# Fitting a minibinder to a Rap1a immunity protein domain

How does a small protein cover a surface where oily and charged side chains sit side by side? Burying a leucine or a phenylalanine is generally favorable, but taking water away from a lysine or a glutamate has a cost unless something replaces it. We meet this problem on a largely helical face of our target, a Rap1a immunity protein domain-containing protein from Alphaproteobacteria.

Target sequence: MRRGSICLPLAALFAAAMSSPASAASGDMTVATFLSKYDALLKKGLFALGSADAKLLKAEGEAAGEAYSARLRADKAAGRAPHSCPPPRGRLSQNEFIRGVQQYPSASRGQVTLKMAVADLMRKKFPC

We begin with this 63-residue minibinder: MKIDFKKMSKKEKEDFIADLIFLIIFAGAFVNGGEEEHLEMLEIVKDDVSEEEVKIAEDFMKN

Predicted complex (target, then binder):
Amino acid sequence: MRRGSICLPLAALFAAAMSSPASAASGDMTVATFLSKYDALLKKGLFALGSADAKLLKAEGEAAGEAYSARLRADKAAGRAPHSCPPPRGRLSQNEFIRGVQQYPSASRGQVTLKMAVADLMRKKFPC
Amino acid sequence: MKIDFKKMSKKEKEDFIADLIFLIIFAGAFVNGGEEEHLEMLEIVKDDVSEEEVKIAEDFMKN
Repeated sequence: MRRGSICLPLAALFAAAMSSPASAASGDMTVATFLSKYDALLKKGLFALGSADAKLLKAEGEAAGEAYSARLRADKAAGRAPHSCPPPRGRLSQNEFIRGVQQYPSASRGQVTLKMAVADLMRKKFPC
Repeated sequence: MKIDFKKMSKKEKEDFIADLIFLIIFAGAFVNGGEEEHLEMLEIVKDDVSEEEVKIAEDFMKN
């Protein structure tokens, strides 16, 4: 009975195995990690663009931006009020993004993802 | 008239390179930059950075 009923370890293993791989770009990079890596890249100048971190920041930024665009499309398709009201191709400038994420208190930056930051800053810049 | 990188102060040069790096990484993402602005900025600095740096930046943008 108990030997035949011990399929729980397999189910637990599947649940753990269904966790997202850490290597895929997700847009879930924290503001803390982003600012740390970005600041380190700037010290290297254009050579930084040959680094894995430059590719990682690009991929995380693209994932965060696409997640926000998908959110606006989903709200529109559902007939809900949009989260923000950007003009065509309306985006954040470098200074707007960097200064915006620097406004998060240092203690909270590890809990704010790039997805959350893009959404917050887009709503502030382009209110409805 | 053309922007002359050599005439910039040290801080202006650092800010220009930082803006260039950011625009190259995030072109077409969540940052509003012209699609060609980072190419023009790279041309402006190409005589003041190494040929290897220019190649690295160009290779990054081709992905």

All the structures and outcomes here are computational predictions, and none has been measured.

At the start, the binder's first helix lies across target residues including Y38, L42, L46 and L57. The loop after it reaches the target's G61, E62 and F97, while the third helix meets the target's F47, L49 and their neighbors. Each candidate is made from the best design so far, which we call the parent.

## The helices around target L49

We start with I56V and F60K, both in the binder's third helix, and the candidate scores far below the parent. In the parent, I56 rests against the target's F47 and L49, and F60 covers the target's L49, A54, K55 and K58. The mutant cannot be placed on the target with confidence. A shorter aliphatic side chain and a positive charge beside target lysines could each hurt, and we cannot separate the two.

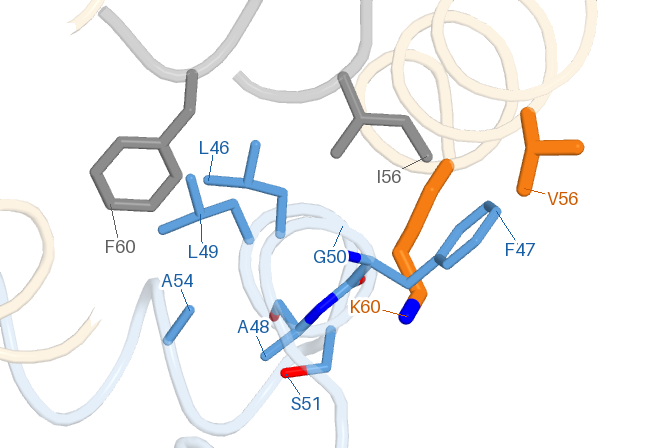
I56V and F60K laid onto the parent's pose, with old side chains in gray, new ones in orange, and target residues including F47, L49 and A54 in blue. Here and below, any dashes link polar atoms that lie close in one sampled model; some don't hold up in repeat predictions, and the text doesn't count them.

I25T, in the first helix, gives a poorer predicted binder. Isoleucine reaches the target's L49, A54, L57 and K58, whereas threonine keeps only L57 and K58. Both branch at the beta carbon, but threonine is smaller and carries a hydroxyl, so it probably fills this largely nonpolar space less well. We keep isoleucine.

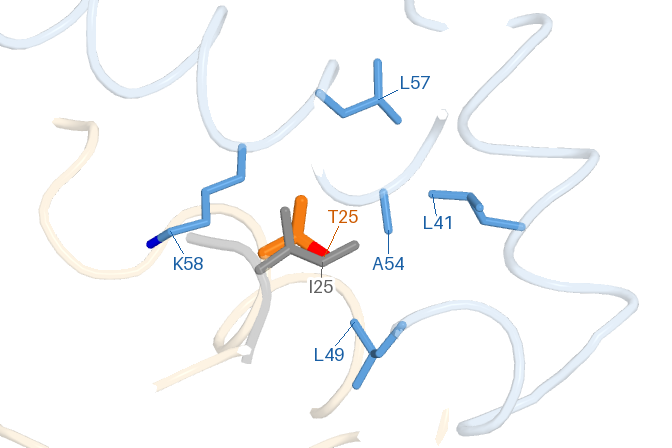
I25T among target residues L49, A54, L57 and K58.

## The loop near target F97

The paired loop mutations F30Q and V31F are predicted to be beneficial. Before, F30 lies against the target's G61, F97 and V118, while V31 only grazes target R91. Afterward, F31 takes over that nonpolar patch and also meets target L92, to which it forms a backbone-to-backbone hydrogen bond. Q30 settles against target G65, hydrogen-bonds to the target's E66 and S69, and makes a backbone hydrogen bond with R91.

The loop thus seems to keep its aromatic anchor while adding polar partners, though the credit belongs to the pair. This candidate becomes the parent.

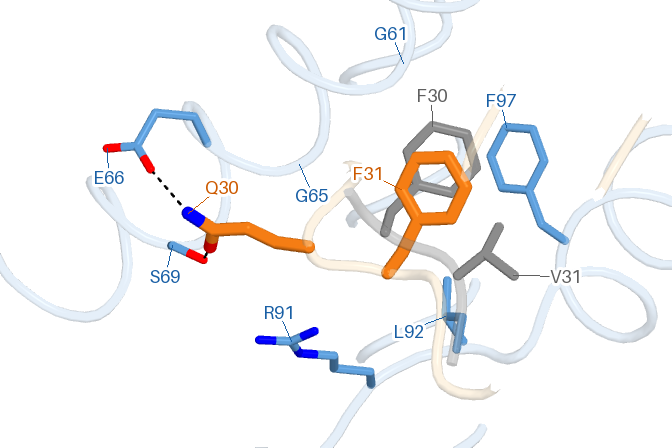
F30Q and V31F with target residues G61, G65, E66, S69, R91, L92 and F97.

## The aromatic side chains across the interface

Back in the third helix, F60Y scores far below the new parent. Tyrosine still meets the target's L49, A54 and K58 but gives up K55, and binder F26 picks up K58. These modest shifts hardly explain so large a drop. One possibility is that the added hydroxyl is costly to bury, which would fit the earlier result with lysine here.

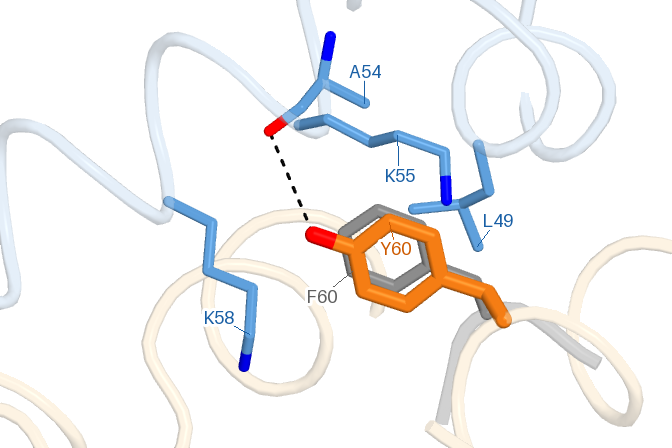
F60Y beside target residues L49, A54, K55 and K58.

Combining F22L in the first helix with E35P in the loop is predicted to be deleterious. F22 sits among the target's Y38, Q94, F97 and I98, and leucine keeps all but F97. Proline loses the faint contact that E35 has with target R91. Elsewhere, binder F26 trades target L57 for Q94, binder N32 also meets Q94, and binder I17 reaches target G45. The missing ring may matter, but so may a stiffer loop.

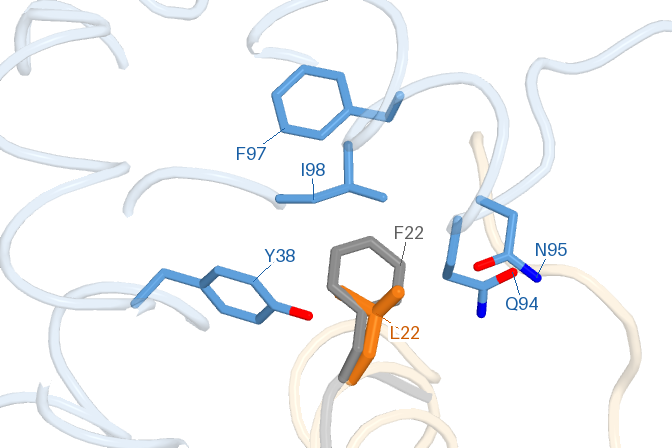
F22L with target residues Y38, Q94, F97 and I98.

With L23F in the first helix and F31L in the loop, we get a poorer predicted binder. L23 rests on target Q94, which the phenylalanine only brushes. L31 merely skims the target's L92 and S93, giving up the ring's contacts with G61, F97 and V118 and the backbone hydrogen bond to L92. Binder F22 also loses target F97. Loss of the loop's anchor is a plausible cause, although F31L is not tested alone.

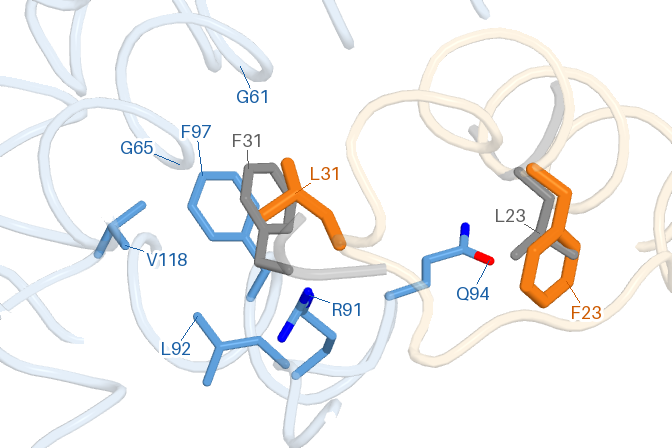
L23F and F31L with target residues including G61, L92, Q94, F97 and V118.

## The binder's loops

Now take G28I and V49I, in separate loops: together they score above the parent. G28 has only a glancing contact with target E62, whereas I28 lies against both G61 and E62. Position 49 touches target L46 with either side chain.

The neighbors adjust too. Binder Q30 gains hydrogen bonds to the backbones of target G65 and L92, plus contact with target V118. Binder F31 loses target G61 and its own backbone bond to L92, and binder I25 loses target A54. Replacing glycine may add buried surface and restrain the loop, but V49I could also contribute. We carry both forward.

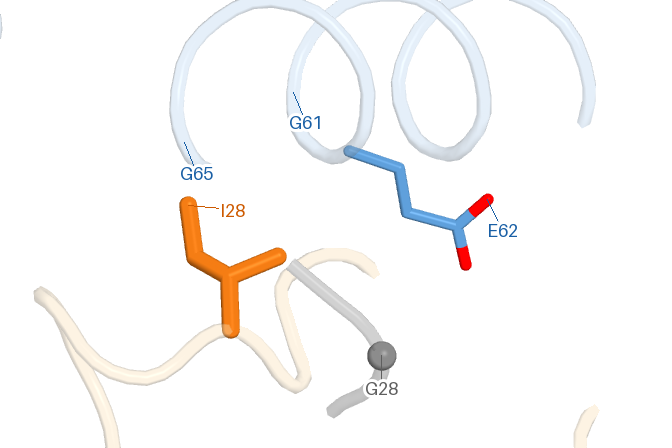
G28I near target residues G61, E62 and G65, with the old binder laid onto the new pose.

The loop mutations G33E and E35K are predicted to be strongly deleterious. In this parent, E35 forms a salt bridge with target R89, and lysine there finds no lasting contact. G33 lightly touches the target's R89, G90 and R91, while E33 brushes only R89. Reversing a charge beside arginine is a likely penalty, and the loop may also miss the flexibility of glycine.

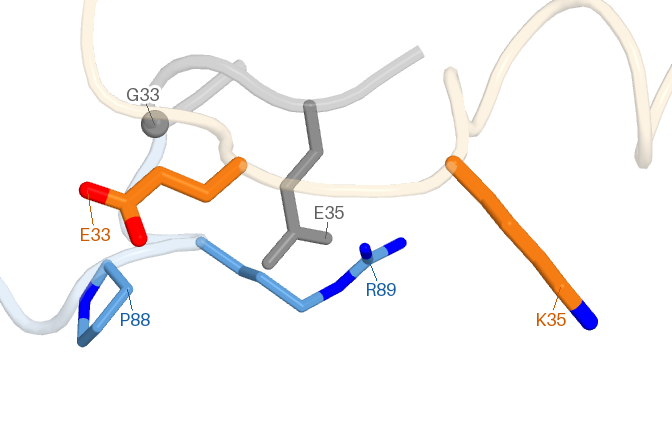
G33E and E35K near target residues P88 and R89, with the old binder laid onto the new pose.

M8L, in a loop near the binder's amino terminus, makes a much poorer predicted binder. Neither side chain holds a steady contact with the target. Yet binder Q30 loses its hydrogen bonds to the target's G65 and L92 backbones, along with its contact with V118. Direct contacts do not explain this result, so any effect is presumably indirect, perhaps through the binder's own fold.

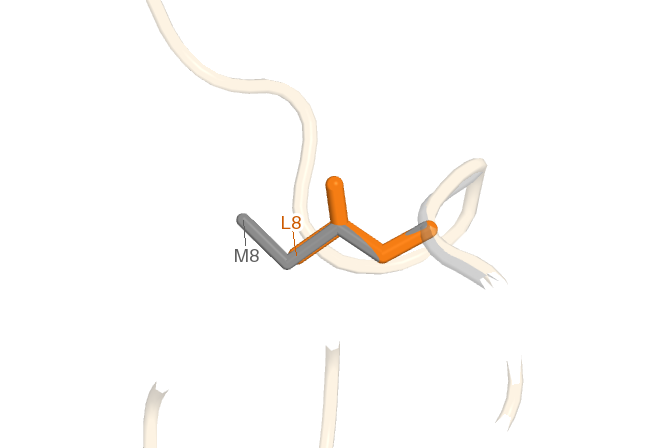
M8L with the old binder laid onto the new pose and no target residue close enough to draw.

## The first helix near target Y38 and L42

Pairing F22L with E37N, in the second helix, yields a candidate that scores far below the parent. Leucine keeps the target's Y38 and Q94 and adds N95 and I98, but again lets go of F97. Asparagine loses the salt bridge from E37 to target R91. Binder F26 shifts from target L57 to Q94, and binder Q30 loses its bonds to the G65 and L92 backbones. Both F22L candidates also remove a glutamate near R91, so we cannot blame leucine alone.

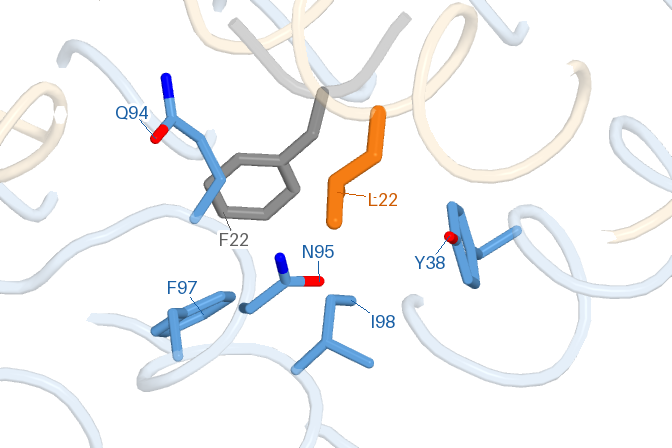
F22L among target residues Y38, Q94, N95, F97 and I98.

A18L in the first helix, together with G34E in the loop, is predicted to be highly deleterious. The parent's A18 sits against target L42, while its G34 has no regular partner on the target. No reliable binding arrangement emerges for the mutant, leaving no new contacts to interpret. Leucine might fit awkwardly, or the loop might need a backbone shape that glycine adopts easily.

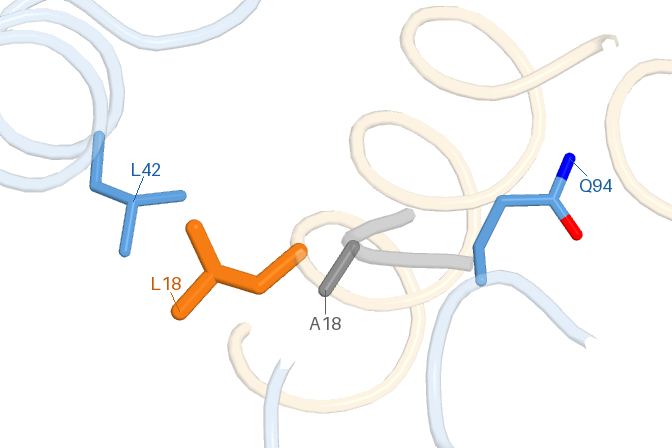
A18L beside target residues L42 and Q94.

## The loop beside target L92

The single loop mutation N32L gives a better predicted binder. Asparagine only grazes target R91, but leucine nestles against the target's L92 and F97. Binder A29 also gains the target's G61 and E62, and binder F22 gains I98. Here we can credit one mutation, probably because it extends the loop's nonpolar surface over a matching patch.

Notice that binder Q30 loses the same contacts as with M8L, so their loss need not make a design poorer. L32 joins the parent.

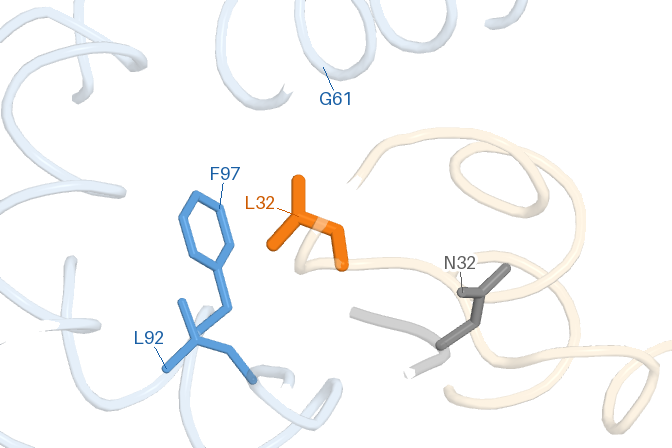
N32L with target residues G61, L92 and F97, the old binder laid onto the new pose.

F31P combined with the reversion L32N scores far below this parent. By now F31 lies against the target's G65, Y68, S69 and M122, and again has its backbone hydrogen bond with target L92. Proline only brushes target R91, and N32 gives up the leucine's contacts with target L92 and F97. Binder Q30 also loses G65, E66 and S69. Proline has neither an aromatic ring nor a backbone NH to donate, which probably compounds the loss of leucine.

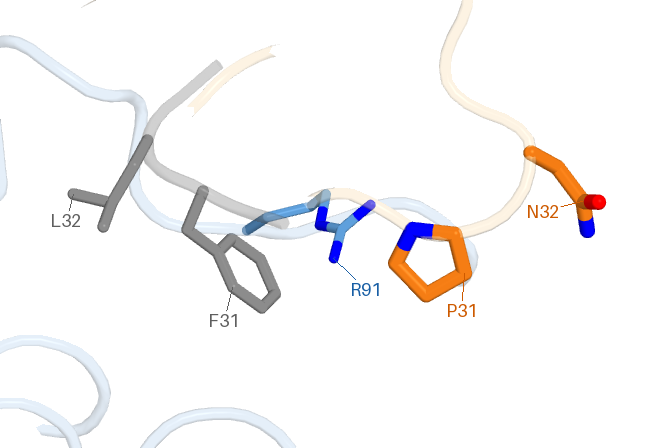
F31P and L32N near target R91, with the old binder laid onto the new pose.

## The helices along target L42 to L49

In the first helix, L20G and I25Y produce a much poorer predicted binder. The parent's L20 covers target L46, and its I25 fits among the target's L49, L57 and K58. The mutant's position on the target is uncertain. Glycine removes a side chain and tends to destabilize helices, while tyrosine may be too bulky or polar for a place where threonine also scores below isoleucine.

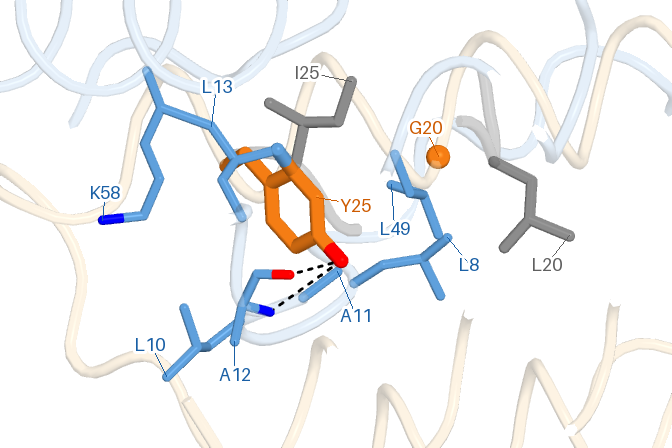
L20G and I25Y with target residues including L8, L10, L13, L49 and K58.

I17V, in the same helix, is predicted to be neutral. Isoleucine makes only marginal contact with target L46, and valine has no consistent contact, so there seems to be little to lose. The parent keeps I17.

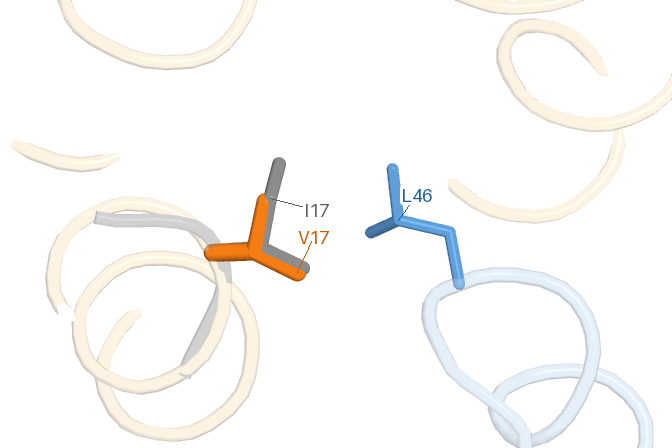
I17V near target L46.

The candidate with A18I in the first helix and I28F in the loop scores about level with the parent. I18 keeps alanine's contact with target L42 and adds Q94. F28 only skims the target's K58 and E62, whereas I28 rests on E62, and binder F22 loses target I98. Gains and losses may cancel, or both mutations may matter little, and neither is kept. Since position 18 accepts isoleucine here, size alone is an unlikely explanation for the A18L candidate.

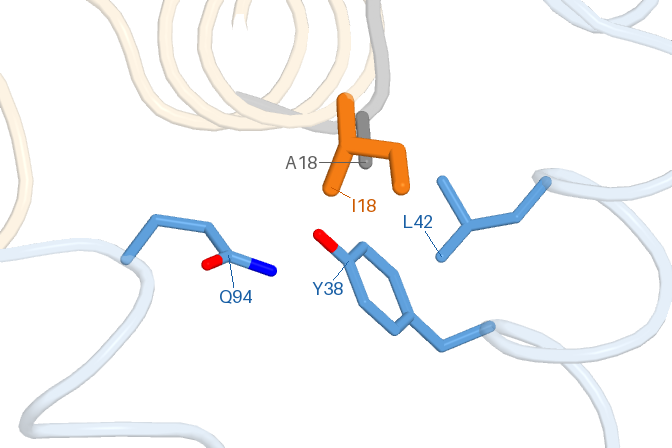
A18I with target residues Y38, L42 and Q94.

E53P, in the third helix, is predicted to be strongly deleterious. E53 lies against the target's L46 and F47, presumably through the carbon portion of its side chain. With proline, the complex cannot be modelled confidently. Because proline interrupts helical hydrogen bonding, it may distort the helix that also presents binder I56 and F60.

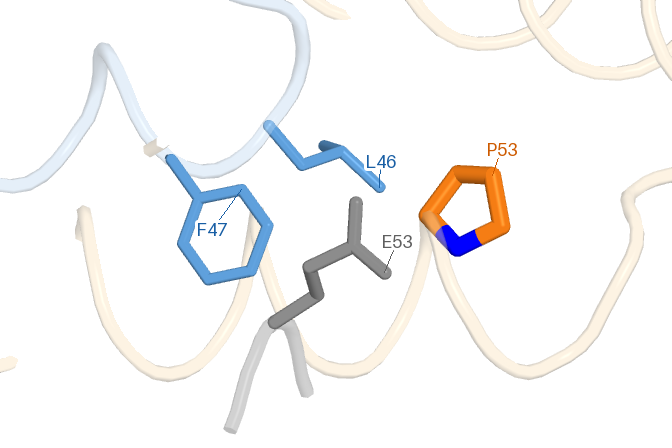
E53P laid onto the parent's pose, beside target residues L46 and F47.

## The interface as a whole

The best design is the N32L candidate, which carries G28I, F30Q, V31F, N32L and V49I. It scores far above the starting design, and its interface is predicted with confidence.

Final sequence: MKIDFKKMSKKEKEDFIADLIFLIIFAIAQFLGGEEEHLEMLEIVKDDISEEEVKIAEDFMKN

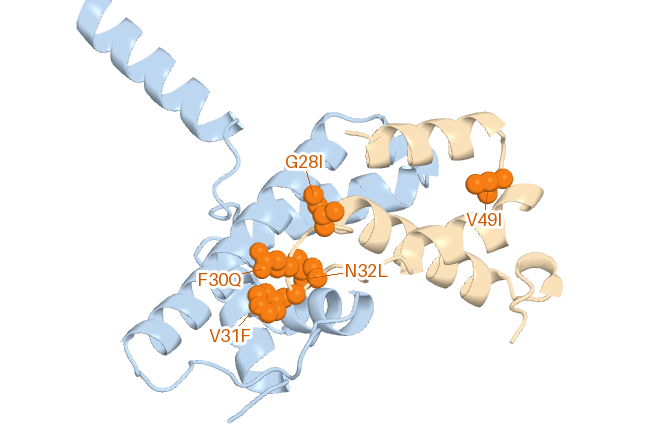
The final complex, with the target in pale blue, the binder in pale orange and the side chains that differ from the start as orange spheres.

So what does this target want? The predictions favor a broad nonpolar face on the binder's helices. L20, I21, I24, I25, I56 and F60 cover the target's surface from L42 to K58, while binder F22 and F26 meet target aromatics. Single mutations support isoleucine over threonine at position 25 and phenylalanine over tyrosine at position 60.

In the binder's loop, they favor an aromatic ring at 31 and leucine at 32, with glutamine at 30 hydrogen-bonding to the target's E66 and S69. Isoleucines at 28 and 49 are favored as a pair. Glutamates at binder positions 35 and 37 appear worth keeping near the target's R89 and R91, though that evidence comes from paired mutations.

The predictions argue against putting polar groups into the helices' nonpolar contacts, and against proline in the binding loop or third helix. They also suggest caution in replacing the binder's G33 and G34, and they favor keeping its M8, even though that residue has no steady contact with the target.